# Side-chain swaps in a minibinder against a bacterial metallopeptidase family protein

The target was a metallopeptidase family protein from bacteria.

Target sequence: MNRTGFEKLVDQAIRELPREFRKKLSNVVVMVEASPSDELLDELEVPPGDTLFGLYEGTPLTERGFESPLYPDRIRIFQDPIEEECENEDEIKEEIKTTIVHEVAHFFGLDDDYLETLGY

Starting minibinder sequence: GTLEYEVVAEDPDEFLAQVMEAAVAALLEARRRGQPYAVIAAYFKRREDGRRMYVSRLRLTPR

Every structure and binding outcome here was predicted by computation, and none was measured in an assay.

## Round 1: Phe44

Leucine in place of Phe44, on the binder's second strand, weakened predicted binding. Neither the starting design nor this variant could be placed reliably on the target, so no contact could explain the drop. The start remained the running best.

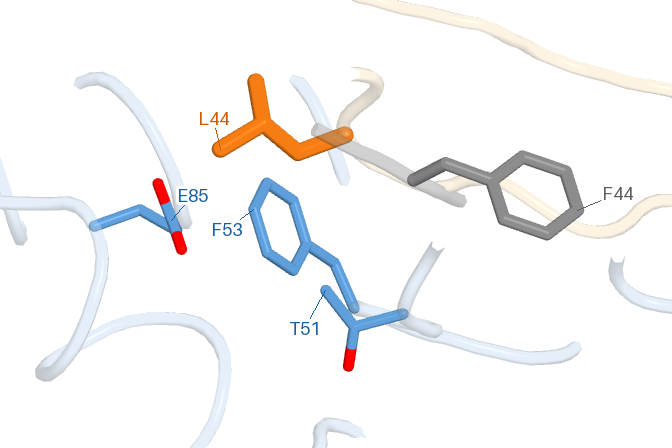
Leucine (orange) in place of Phe44 (gray), with the old binder laid onto the new pose and target Thr51, Phe53 and Glu85 in blue. Only one of the repeated predictions is pictured each time, with dashes for its possible hydrogen bonds; the discussion ignores those that don't recur across predictions.

## Round 2: Leu58

After lysine went in place of Leu58 on its third strand, the binder was expected to bind more loosely. Its position on the target was still uncertain, leaving no contacts to interpret, and the swap was dropped.

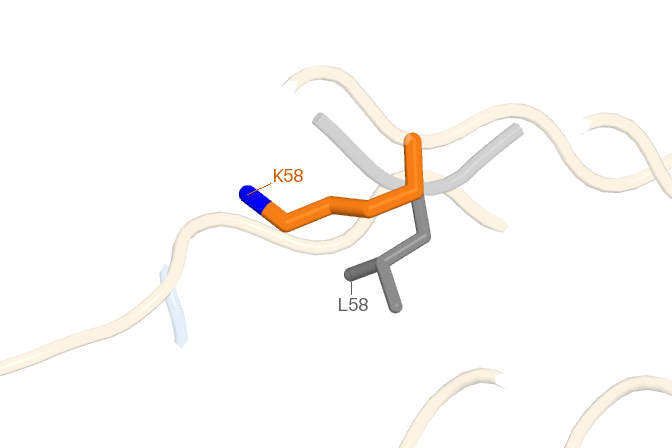
Lysine in place of Leu58, with the old binder laid onto the new pose and no target residue near enough to draw.

## Round 3: Ile40

When it came to arginine in place of Ile40 on the binder's second strand, predicted binding got far better. The complex now had a well-defined arrangement, in which Arg40 formed salt bridges with target Glu43 and Glu57 and lay against target Leu55 and Glu57.

Isoleucine has nothing to offer a carboxylate, so a long, positive side chain probably anchored the strand at this acidic patch, despite the like charge of target Arg76 nearby. This became the running best.

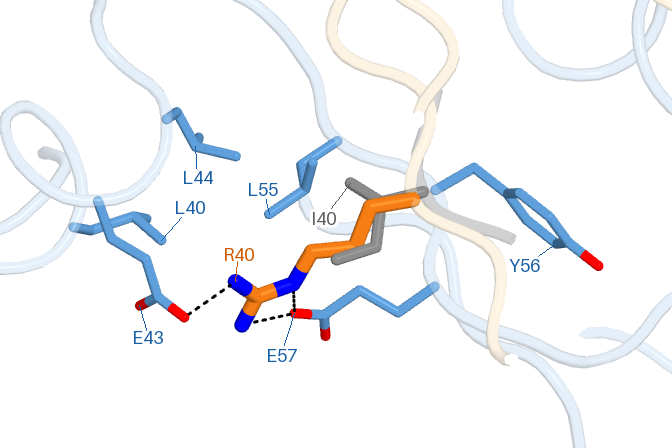
Arginine in place of Ile40, with target residues including Glu43, Leu55 and Glu57.

## Round 4: Phe44

With leucine in place of Phe44, now alongside binder Arg40, the modelled complex seemed more tightly bound. Phenylalanine had rested against target Asp50, Thr51 and Leu52; leucine kept those neighbors and also reached target Val46, perhaps because its branched shape fitted better than a flat ring. Among several shifts elsewhere, binder Ser56 gained a hydrogen bond to target His102.

The swap was kept. It had hurt in round 1, which suggests that its value depended on the strand already being seated.

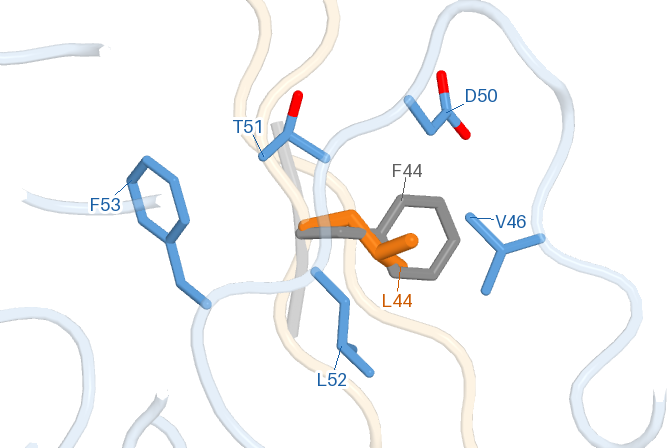
Leucine in place of Phe44, with target Val46, Asp50, Thr51, Leu52 and Phe53.

## Round 5: Arg47

Phenylalanine in place of Arg47, within the binder's second strand, had a roughly neutral influence on predicted binding. The salt bridge to target Glu85 disappeared, and the ring only grazed target Gly49. That bridge apparently contributed little, as often happens when water competes for the charges. The running best kept Arg47.

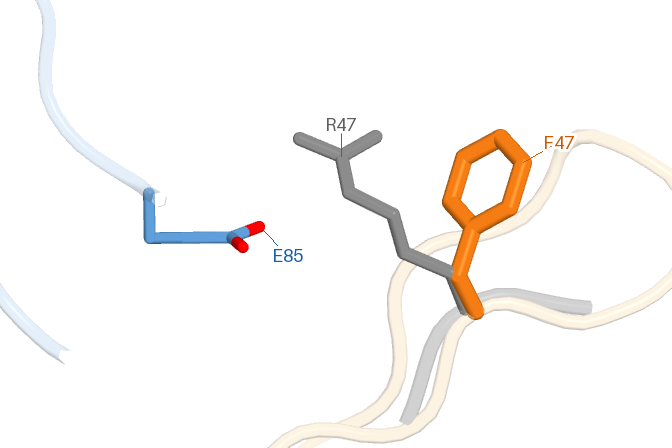
Phenylalanine in place of Arg47, with target Glu85.

## Round 6: Arg31 and Arg47

Glutamate in place of Arg31 on the binder's helix, together with leucine in place of Arg47, weakened predicted binding. Arg31 had formed a salt bridge with target Asp112, whereas glutamate found no lasting partner. Leucine gave up the bridge to target Glu85 and just brushed target Gly49.

Round 5 made position 31 the likelier cause, although this pair could not separate the effects. Neither swap was kept.

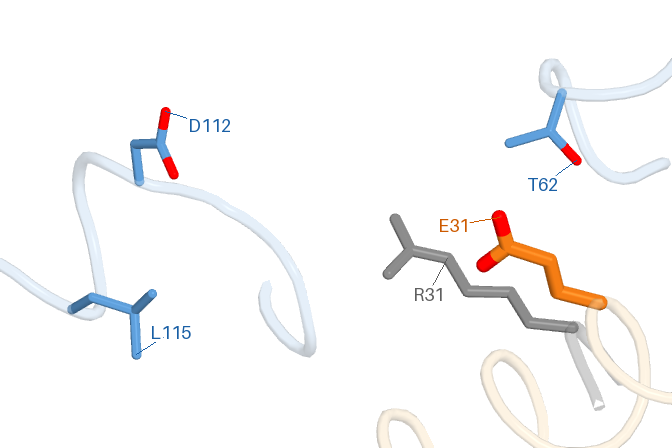
Glutamate in place of Arg31, with target Thr62, Asp112 and Leu115.

## Round 7: Ala42

After isoleucine went in place of Ala42 on its second strand, the binder was predicted to bind more loosely. Alanine had sat lightly among target Leu52, Gly54, Leu55, His102 and Glu103. Isoleucine pressed against target Leu44 and Leu52, but binder Tyr43 lost its packing with target His102, as did binder Val24 with target Gly109.

The added bulk may have nudged the binder out of register, though other contacts formed too. Alanine stayed.

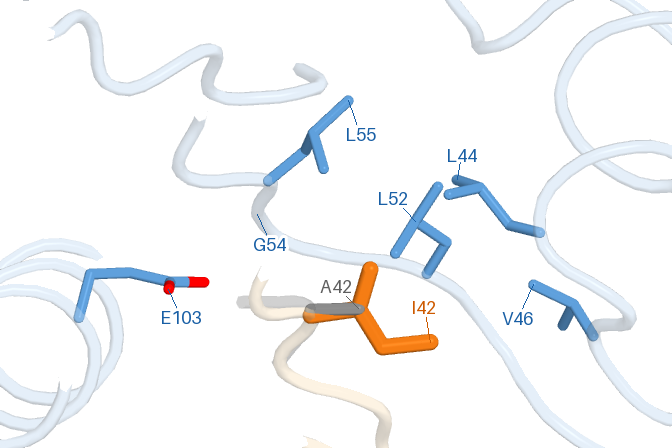
Isoleucine in place of Ala42, with target residues including Leu44, Leu52, Gly54 and Leu55.

## Round 8: Arg31

With tryptophan in place of Arg31 on the binder's helix, the computed complex seemed more loosely bound. The salt bridge to target Asp112 gave way to a glancing touch on target Tyr120, and a new bridge between binder Arg57 and target Glu45 did not compensate. This single swap supported the idea that position 31 benefits from positive charge, and Arg31 was retained.

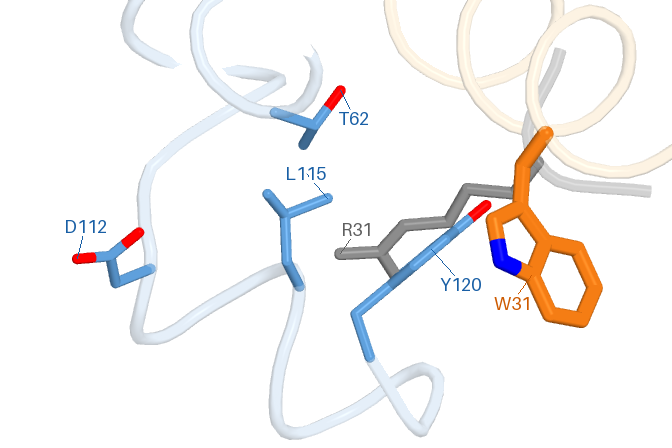
Tryptophan in place of Arg31, with target Thr62, Asp112, Leu115 and Tyr120.

## Round 9: Gln18 and Ser56

Arginine in place of Gln18 within the binder's helix, plus alanine in place of Ser56 within its third strand, disfavored predicted binding. Position 18 had no consistent target contact either way. Serine had touched and hydrogen-bonded to target His102, and alanine did neither.

The helix also lost contacts with target Val101, His102 and Phe108, while binder Val39 and Leu58 picked up target Phe107. The missing hydroxyl was a plausible cause, but it was not tested alone. Both swaps were dropped.

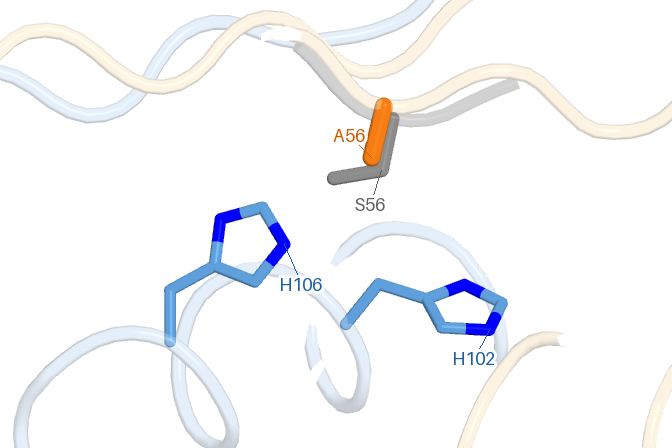
Alanine in place of Ser56, with target His102 and His106.

## Round 10: Lys45

Methionine in place of Lys45 on the binder's second strand improved predicted binding. Both residues made a backbone hydrogen bond with target Thr51 and leaned on target Phe53. Methionine lost lysine's salt bridge to target Glu95 but added packing against target Glu85, while binder Arg52 switched its bridge from Glu85 to Glu95.

A flexible, nonpolar chain probably suited the aromatic neighbor, with arginine taking over the charge pairing. Binder Ala23 also reached target Leu110. This became the running best.

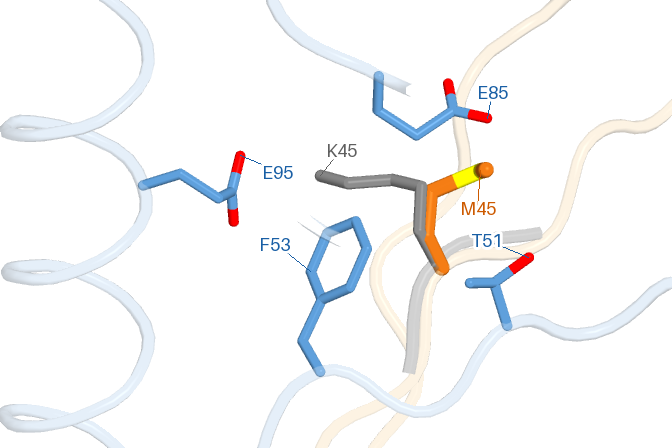
Methionine in place of Lys45, with target Thr51, Phe53, Glu85 and Glu95.

## Round 11: Leu16

After isoleucine went in place of Leu16 on its helix, the binder was expected to bind about as before. Leucine had contacted target Val101, and isoleucine touched both Val101 and His102. Elsewhere, some packing was gained while hydrogen bonds to target Glu63 and Glu103 were lost, so the changes may have cancelled out. Leu16 stayed.

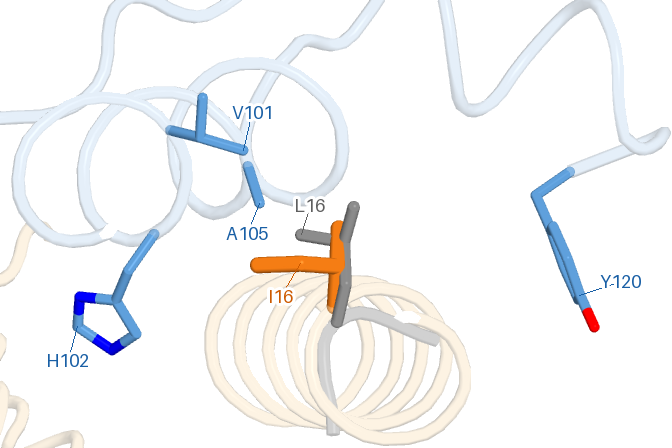
Isoleucine in place of Leu16, with target Val101, His102, Ala105 and Tyr120.

## Round 12: Tyr43

As for asparagine in place of Tyr43 on the binder's second strand, predicted binding stayed about where it was. Tyrosine had lain against target Phe53, Thr98 and Thr99 and hydrogen-bonded to target Glu95. Asparagine instead nestled against target His102 and Glu103, hydrogen-bonding to the latter.

Both kept the backbone pairing with target Phe53 and Gly54, which may explain why such different side chains were tolerated. The running best kept tyrosine.

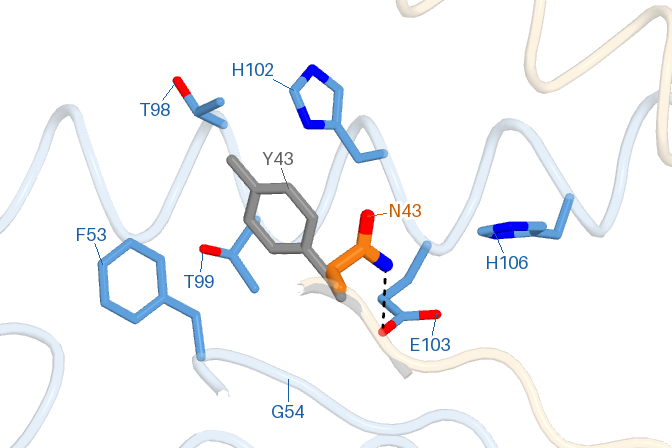
Asparagine in place of Tyr43, with target residues including Phe53, Gly54, His102 and Glu103.

## Round 13: Arg46 and Arg59

With threonine in place of Arg46 and valine in place of Arg59, on the binder's second and third strands, the modelled complex seemed more loosely bound. Arg46's packing and salt bridge with target Asp50 shrank to a hydrogen bond. Arg59 had bridged to target Glu45 and hydrogen-bonded to the backbone of target Glu43, whereas valine held on to nothing.

Removing positive charges from this acidic stretch probably hurt, though each swap's share was unknown. Neither was carried forward.

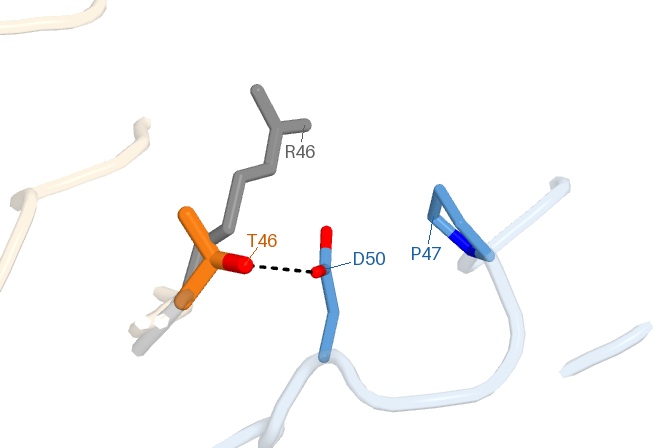
Threonine in place of Arg46, with target Pro47 and Asp50.

## Round 14: Arg46

Lysine in place of Arg46, within the binder's contact region, disfavored predicted binding. Lysine still touched target Asp50 but made no salt bridge, and binder Ala23 lost contact with target Leu110. Charge alone seemed insufficient: arginine's longer reach and flat guanidinium group may have met the carboxylate better. Arg46 stayed.

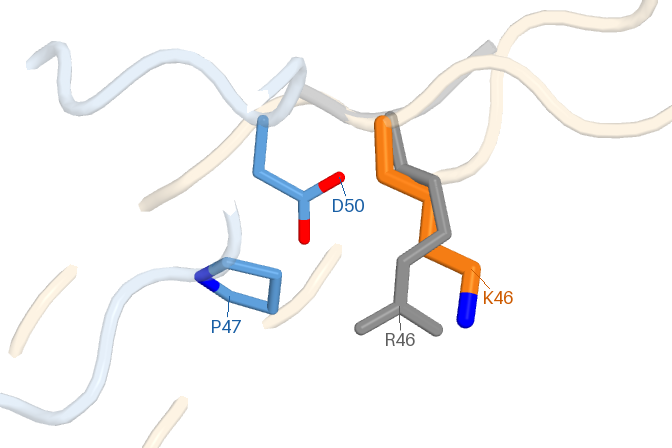
Lysine in place of Arg46, with target Pro47 and Asp50.

## Round 15: Leu27 and Arg63

Glycine in place of Leu27 on the binder's helix, with glutamine in place of Arg63 at its C-terminus, improved predicted binding. Leucine had rested on target Thr62; glycine only skimmed target Leu110 and Leu115, but neighboring binder Leu28 now settled against Leu115. Position 63 lost a faint contact with target Thr59.

Glycine usually destabilizes helices, but removing bulk may have let this one sit closer. Neither swap was tested alone, and both entered the running best.

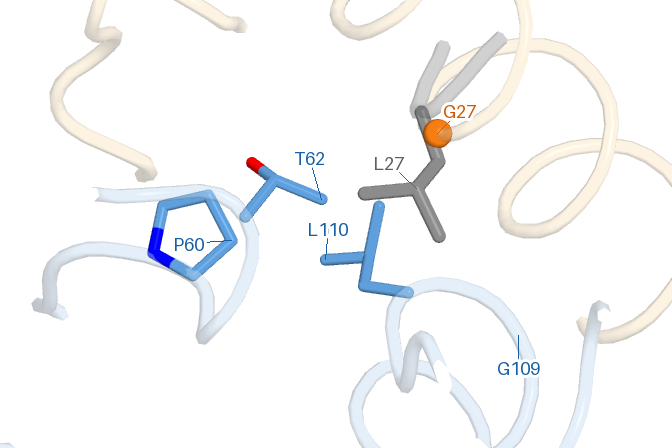
Glycine in place of Leu27, with target Pro60, Thr62, Gly109 and Leu110.

## Round 16: Arg47

After tyrosine went in place of Arg47, the binder was predicted to bind much as before. The salt bridge to target Glu85 became a hydrogen bond and packing with the same residue. As in round 5, the charge here seemed dispensable, and the running best was unchanged.

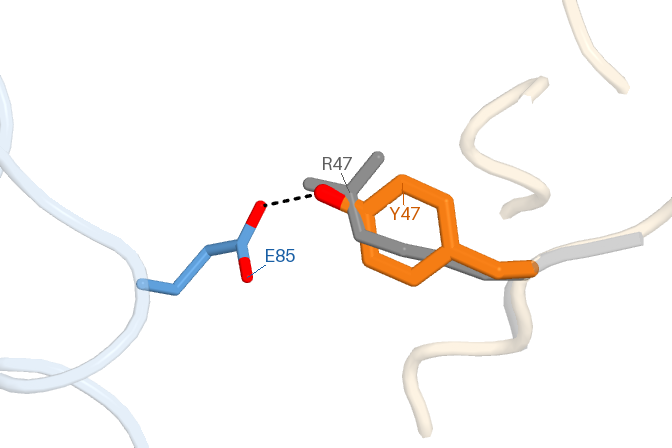
Tyrosine in place of Arg47, with target Glu85.

## The overall best design

The round 15 design was the best overall, with far better predicted binding than the start. It carried the swaps to Arg40, Leu44, Met45, Gly27 and Gln63.

Final sequence: GTLEYEVVAEDPDEFLAQVMEAAVAAGLEARRRGQPYAVRAAYLMRREDGRRMYVSRLRLTPQ

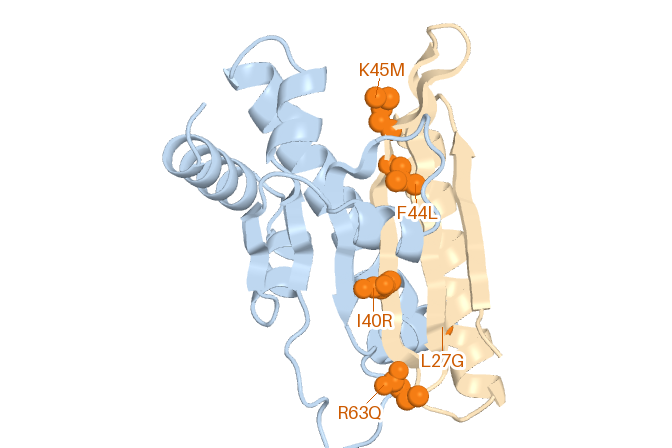
The whole final complex, with the target pale blue, the binder pale orange and side chains that differ from the start as orange spheres.

## What this target wants from a binder

The predictions favored a binder strand, spanning positions 39 to 45, that paired its backbone with the target between Thr51 and Gly58. Beside it, nonpolar helix residues such as binder Leu16, Met20, Val24 and Leu28 covered target Val101, Phe108 and Leu115.

Arginine at binder position 40, facing target Glu43 and Glu57, gave the largest predicted gain. Arginine was also preferred at 31 and 46, opposite target Asp112 and Asp50. With Arg40 present, the models favored leucine at 44, methionine at 45, and Gly27 and Gln63 as a pair. Binder positions 16, 43 and 47 tolerated the single swaps tried.

The predictions argued against isoleucine's bulk at binder position 42, against replacing Arg31, and against even lysine at 46. Binder Ser56 and Arg59 also looked worth keeping, although that evidence came only from paired swaps.